# A minibinder interface on a Kitasatospora DUF6188 protein

The target, a DUF6188 family protein from Kitasatospora: MRTDTTSVEHADRWVPGLRGRPVTGVGTTPHLVLSLAPGWEVGVEGPALLSHGPVHANPGLPLAPASRDLALRLLGASVLSAVAFKSGALRVVFDTGLHLTCPGESSAWRITGPERWCFTSVPGGGLTVLPGPGSGPGSAPGTAGAR

The starting design, a 77-residue minibinder: MARVSRRLLRRARRVARREARRLGYAAVVPPSDDPDSVWVYLFPKSDSSPPPSAALNFEPADDDGPHPLYYARIRRR

Backbone model:
Amino acid sequence: MRTDTTSVEHADRWVPGLRGRPVTGVGTTPHLVLSLAPGWEVGVEGPALLSHGPVHANPGLPLAPASRDLALRLLGASVLSAVAFKSGALRVVFDTGLHLTCPGESSAWRITGPERWCFTSVPGGGLTVLPGPGSGPGSAPGTAGAR
Amino acid sequence: MARVSRRLLRRARRVARREARRLGYAAVVPPSDDPDSVWVYLFPKSDSSPPPSAALNFEPADDDGPHPLYYARIRRR
């Protein structure tokens, strides 16, 4: 399996460059934090669901406390798919068959990565994205011409 | 750590390999905590385009998204 290191924007979503990356650390308190090599982190304050298979096929468990043991099994898993929707929803699928699902508008989560990538859900709905150093945001006047 | 039967897992792997080869996709068959079913995941290795066979009941994970991941549940008969 080839890892994809590039984060890509589409009309309604971003695809963070997480495919193929293994989970190297799992924290569950005060909320879920996944460390992924190299230099990626997924933090989820919730609400969110962790399910075996897609959430519509199996009811998921809320992240805490019912799913703590299941979340710890993510250690060593690799990401198959990660999609950050511009609505603020997040879906991550792991090669263990576990799906992490964060609904839009209500879930607080963040993904950080190398080169200062940062994807953050917005309270009430939406997504903020800070691209890495080699892909600056367009028309960002905060660093220039503000007088 | 529930274990799916080795026969079911072998069948799921056969379906995955056959369909992945036909499409030019990669496949993953995860461990299963359900003795009666196994998930199969398929995704393009490169710029391949056709979807999996409808008869195999693969569904797209991303609702026609630009980075397709397809999955299906293979059940014990």

All structures and binding outcomes here are computed predictions, with no experimental measurement behind them.

The site combines the target's strand residues L80, S81, R91, V93, G97 and H99 with neighboring loops, including G53 to A57. The binder presents V28, W39, Y41, F43 and Y71 from its strands, flanked by loop residues such as P30, D62 and L69. Each step mutates the best design so far and is compared with it, and only improvements are carried forward.

## The central strand and surrounding loops

Step 1 makes M1Y+Y41K. Binder M1 has no lasting contact, while Y41 lies against target L80, V93 and G97 and hydrogen-bonds to H99. In the prediction, the mutant looks like a large setback, and no reliable binding arrangement emerges. A charged lysine probably suits this largely nonpolar patch poorly, although its effect is not isolated.

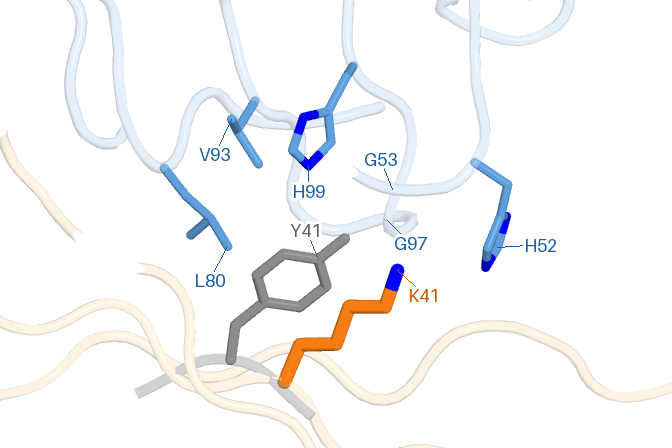
Y41K near target L80, V93, G97 and H99, with the old side chain gray, the new one orange and target residues blue. Only one of the repeated predictions is pictured each time, with dashes for its possible hydrogen bonds; a bond that most other predictions lack is treated as absent in the text.

Step 2, Y41W+E59R, enlarges the same ring and replaces the glutamate that hydrogen-bonds to target H56. Predicted association is strongly disfavored relative to the starting design, and the binder cannot be placed with confidence. Crowding by tryptophan or the charge reversal could be responsible.

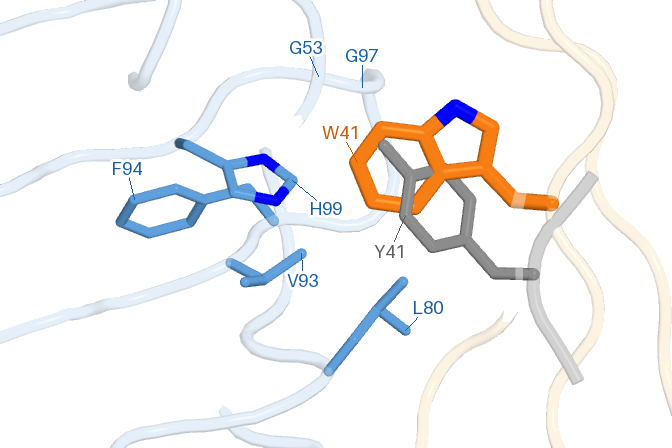
Y41W among target L80, V93, G97 and H99.

Step 3 makes P30F+A61M. Binder P30 rests on target T96 and G97, and A61 grazes target R91. The modelled interaction is weakened. F30 meets target H52 and G97, and M61 reaches target R91 and H99, but Y41 loses target G97 and L69 loses target S81. The added bulk may disturb the existing fit.

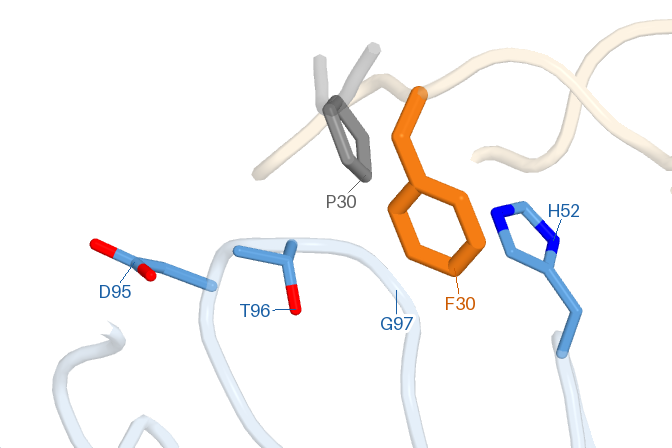
P30F beside target H52, D95, T96 and G97.

Step 4, S49I, changes a loop serine with no persistent target contact. The computed verdict is destabilizing for binding. Isoleucine also finds no partner, while binder D33, A61 and L69 gain contacts with target H52, R91 and L80, respectively. These contacts do not explain the decline.

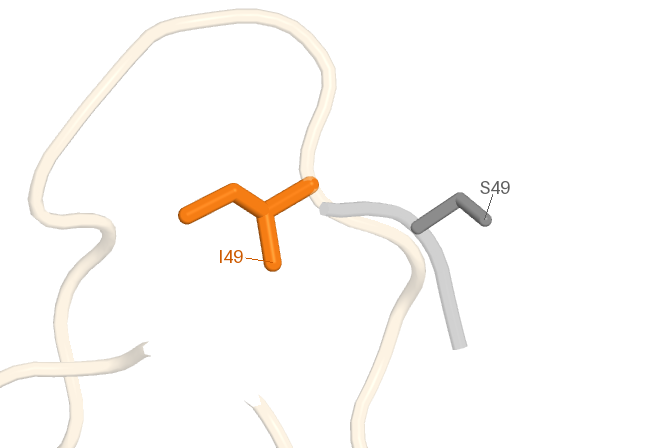
S49I, with no target residue close enough to draw.

Step 5 makes F43Y+E59Y+G65A+R73H. Binder F43 touches target L80, E59 bonds to target H56, G65 has no regular partner, and R73 brushes target A57 and N58. This mutant looks far worse in the prediction and has no dependable pose. Any of the four mutations could contribute.

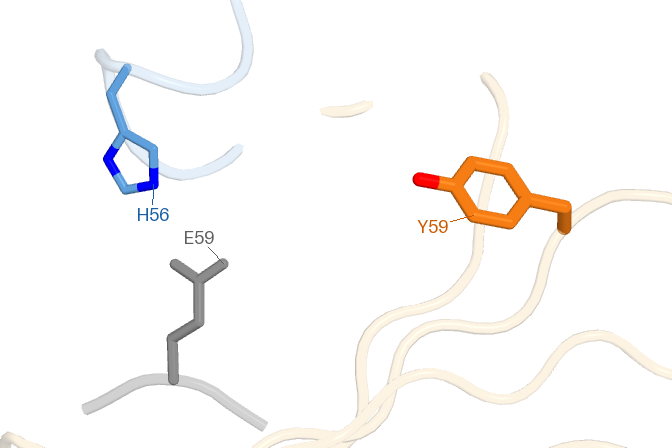
E59Y near target H56, with the variant laid onto the earlier design's pose.

Step 6 makes V28A+Y41F+F43E+D62P. Binder V28, Y41 and F43 all touch target L80, V28 also meets target D95, and D62 forms a salt bridge with target R91. Predicted association is disfavored.

The binder shifts: A28 keeps only target L80, F41 meets target P54, V93 and H99, and P62 touches target H56. E43 pairs with target R19 and hydrogen-bonds to S81, and binder D64 takes over the bridge to R91. These polar gains apparently fail to offset losses that include the Y41 hydrogen bond and L69's contacts with target S81 and V93.

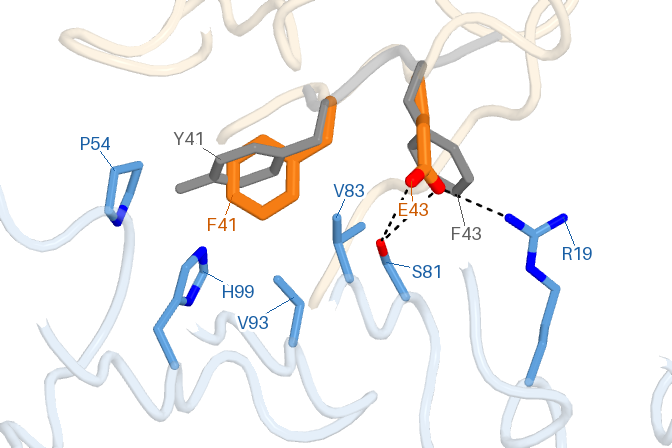
Y41F+F43E near target R19, S81, V93 and H99, with the old binder laid onto the new pose.

Step 7, A26R+P51A, changes a strand residue and a loop residue, neither in steady contact with the target. The modelled interaction is preserved at about the same level, so the starting design stays. R26 touches target M1 and A51 remains free. Binder D63, H67 and L69 gain contacts with target R13, R19 and L80, respectively, without evident benefit.

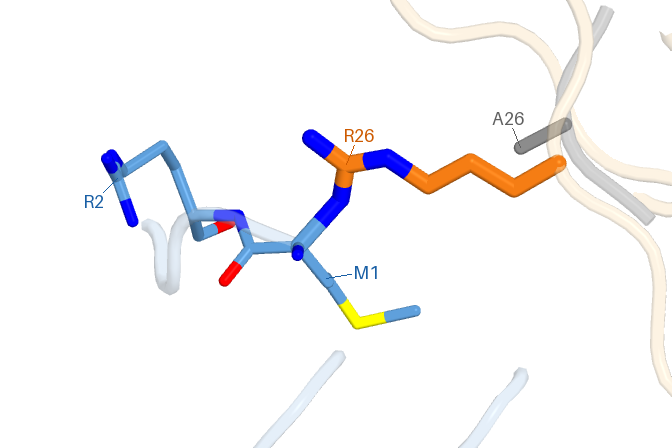
A26R beside target M1 and R2.

## Packing around target L80 and V93

Step 8, L69T, replaces the loop leucine lying against target S81 and V93. The mutation is predicted to be strongly destabilizing for binding, leaving no credible pose. Threonine is shorter and more polar, so it probably cannot cover the target's valine as leucine does. Here a single mutation accounts for the whole effect.

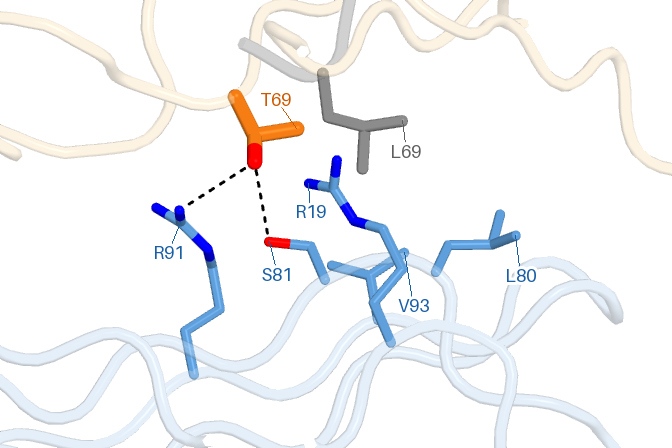
L69T near target L80, S81, R91 and V93.

Step 9, Y41F, removes only the hydroxyl from the tyrosine that hydrogen-bonds to target H99. The mutant looks like a step backward in the prediction. F41 touches target L80 and H99 but loses the hydrogen bond, V93 and G97, and binder L69 leaves target S81. The hydroxyl likely helps position the ring as well as supplying a polar contact.

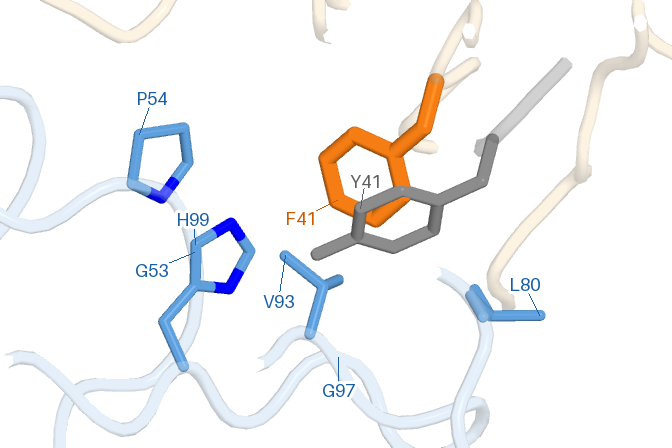
Y41F among target L80, V93, G97 and H99.

Step 10 makes V29I+F43W+L56P+A61L. Binder loop residues V29 and L56 have no regular partners, F43 sits on target L80, and A61 only skims target R91. Predicted association is favored, and this variant becomes the best design so far.

W43 spans target R19, G20 and L80, and L61 reaches target V93, while I29 and P56 stay out of contact. Binder P44 gains target R19, and L69 gains target L80. The broader ring and longer aliphatic side chain plausibly bury more surface, but no mutation can be credited alone.

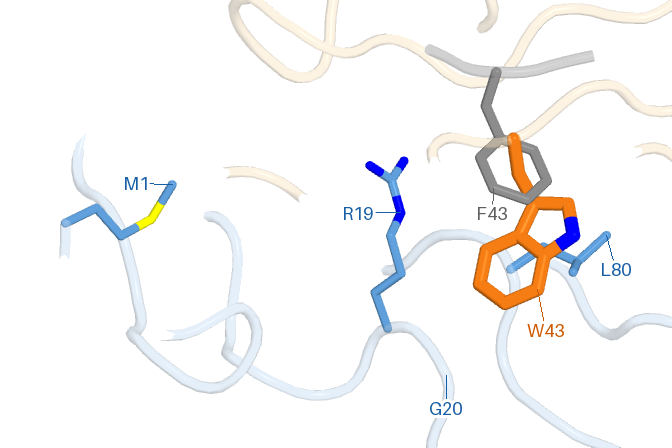
F43W near target R19, G20 and L80.

## The loops facing target R13, R19 and R91

Step 11 applies D47E+D62F+D63A+R73Y to that design. Binder D47 and D62 form salt bridges with target R19 and R91, respectively, D62 and D63 make backbone hydrogen bonds to target R13, and R73 grazes target A57. The modelled interaction is greatly weakened. None of the new residues holds a contact, and although P31 gains target T96, W43 loses target G20 and P44 loses target R19. Detachment from the target's arginines is a likely cause.

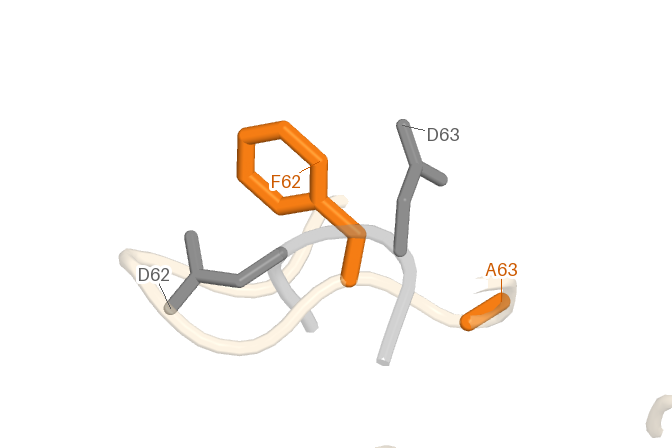
D62F+D63A, with the old binder laid onto the new pose and no target residue close enough to draw.

Step 12, K45E, reverses the charge of a loop residue with no stable target partner. The computed verdict is neutral for binding, and the mutation is not kept. E45 is likewise unpaired, though L61 picks up target H99. Charge probably matters little at a position that does not engage the target.

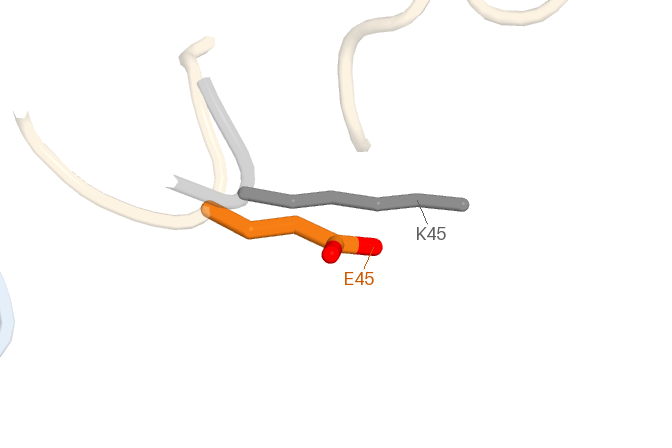
K45E, with no target residue within drawing range.

Step 13, H67P, replaces a loop histidine that makes a backbone hydrogen bond to target R19. The mutant looks like an improvement in the prediction and is carried forward. P67 settles against target V15 and V83, P66 gains a backbone hydrogen bond to target R13, and Y71 bonds to target H56.

Meanwhile, binder W43, P44 and L69 lose their respective contacts with target G20, R19 and L80. Proline's nonpolar ring suits the valines and restricts backbone motion, which together may outweigh those losses.

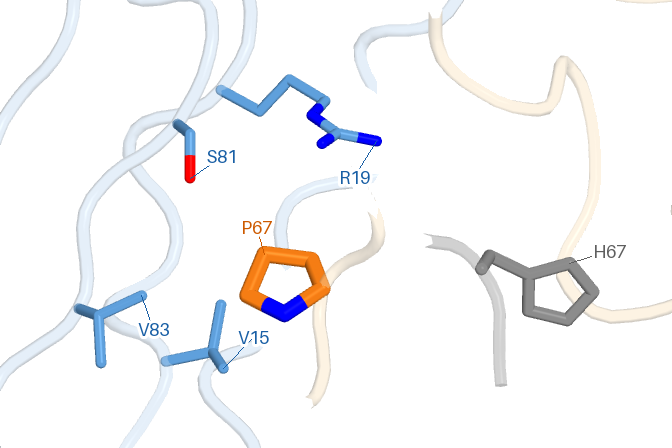
H67P near target V15, R19, S81 and V83, with the old binder laid onto the new pose.

## The surface around target G97 and H99, and its rim

Step 14 makes P30Y+L61E+D62A+G65F in the design carrying P67. Binder P30 lies along target D95, T96 and G97, L61 touches target R91, D62 forms a salt bridge with that arginine, and G65 brushes target R13. Predicted association is strongly disfavored, with no trustworthy pose. Added bulk in the loops and loss of the bridge are both possible causes.

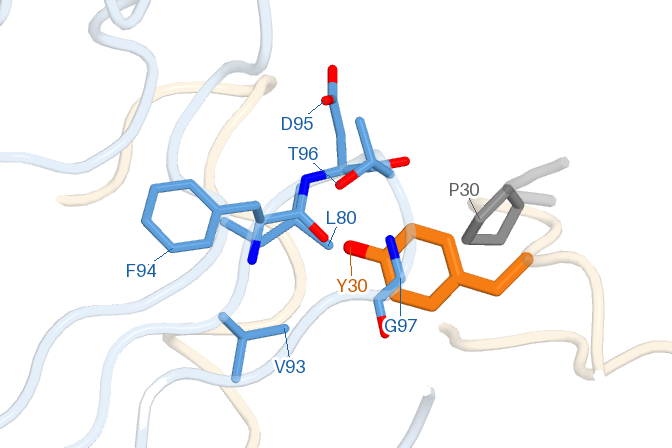
P30Y near target D95, T96 and G97, with the variant laid onto the earlier design's pose.

Step 15, P30R+D33Q, changes the same proline and a loop aspartate that touches target H52 and forms a salt bridge with the target's R73. The modelled interaction is severely weakened, and the binder's placement becomes uncertain. A long arginine may fit poorly where a compact proline sits, and neutral glutamine cannot keep the salt bridge.

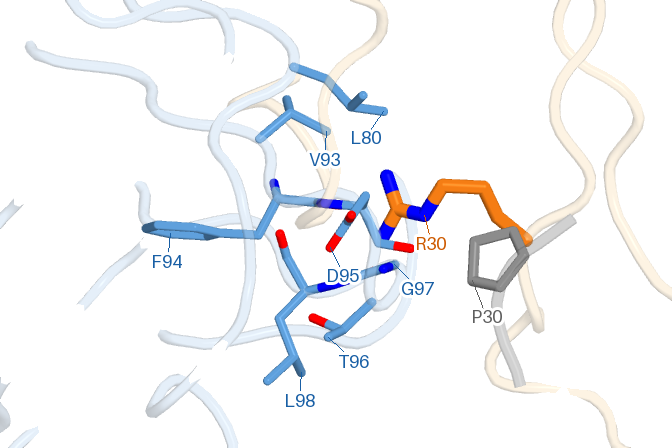
P30R near target D95, T96 and G97, with the variant laid onto the earlier design's pose.

Step 16 makes Y41F+E59N+L61I+L69F. Binder Y41 now contacts target L80, G97 and H99 and retains its hydrogen bond, E59 has no lasting partner, and L61 and L69 touch target R91 and V93, respectively. The combination is predicted to be strongly destabilizing for binding, and no reliable pose remains. Y41F was already unfavorable alone, and reshaping the two leucines may compound the problem.

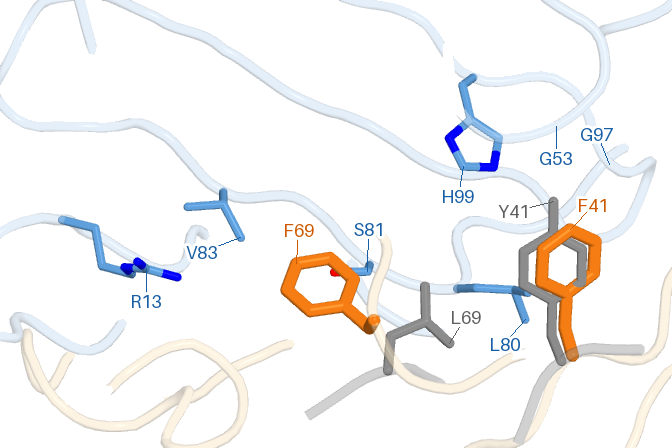
Y41F+L69F near target L80, S81, V83 and H99, with the variant laid onto the earlier design's pose.

Step 17 makes V28A+P31A+Y41K+P44S. Alongside the tyrosine bonded to target H99, it changes V28, which lightly touches target L80 and D95, P31, which skims target T96, and the currently unpaired P44. The mutant looks much worse in the prediction and cannot be confidently positioned. As in step 1, the lysine is a plausible but unisolated cause.

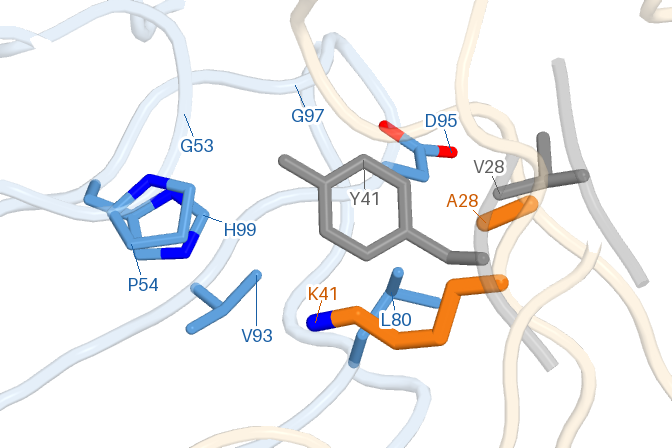
Y41K+V28A near target L80, V93, D95 and H99.

Step 18, W39F+Y41F, trims neighboring aromatics on one strand. Binder W39 covers target G53, P54 and A57, and Y41 bonds to target H99. Predicted association is strongly disfavored relative to the best design so far.

F39 loses target G53, and F41 touches target P54 and H99 without the hydrogen bond, L80 or G97. Binder R73 gains a bond to the backbone of target A57, but P30 loses target D95 and L61 loses target R91. Aromatic character alone appears insufficient, and ring size and polar groups may both matter.

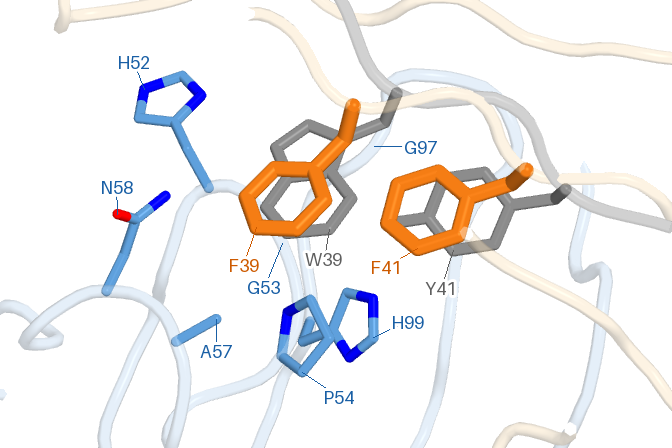
W39F+Y41F near target G53, P54, A57 and H99.

Step 19 makes A26R+D62P. Binder A26 has no steady partner, while D62 lies against target R91 in a salt bridge. The modelled interaction is strengthened, and both mutations are kept. The pose shifts, with P62 making a backbone hydrogen bond to target R91 and R26 remaining unpaired. Binder V28, W43 and P44 regain target D95, G20 and R19, respectively, while P66 loses its bond to target R13 and P67 leaves target V15.

Proline may shape the loop for this new fit. Neither mutation is tested alone, however, and D62P was also part of the unfavorable step 6, so any benefit may depend on context.

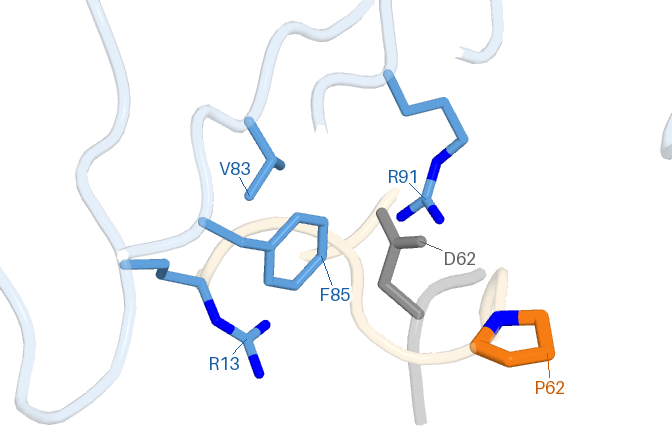
D62P near target R13, V83, F85 and R91.

## The interface as a whole

The best design overall comes from step 19 and carries A26R+V29I+F43W+L56P+A61L+D62P+H67P. It is predicted to bind far better than the starting design, with a confidently modelled interface.

Its sequence: MARVSRRLLRRARRVARREARRLGYRAVIPPSDDPDSVWVYLWPKSDSSPPPSAAPNFEPLPDDGPPPLYYARIRRR

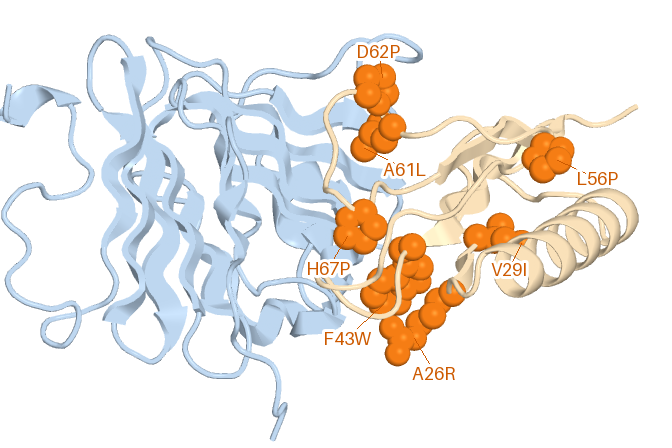
The final complex, with the target pale blue, the binder pale orange and side chains that differ from the start as orange spheres.

The predictions favor a nonpolar center with a well-placed polar group. The clearest evidence is for tyrosine at binder position 41, touching target L80 and bonding to H99, and leucine at 69, covering target L80, S81 and V93. Combined mutations also support tryptophan at 39 against target P54 and A57, tryptophan at 43 across target R19, G20 and L80, leucine at 61, and a compact proline at 30.

At the rim, the predictions favor prolines at binder positions 67 and, in this setting, 62, with acidic side chains and backbone groups facing the target's arginines. Binder D47 pairs with target R19 and D64 with target R91, while D63 and G65 make backbone hydrogen bonds to target R13.

The predictions disfavor lysine, tryptophan or even phenylalanine at binder position 41, threonine at 69, bulky residues at 30, and changing several loop aspartates at once, although many of these appear only in combinations. Extra peripheral contacts do not by themselves improve predicted binding, and every improved design retains P30, W39, Y41 and L69.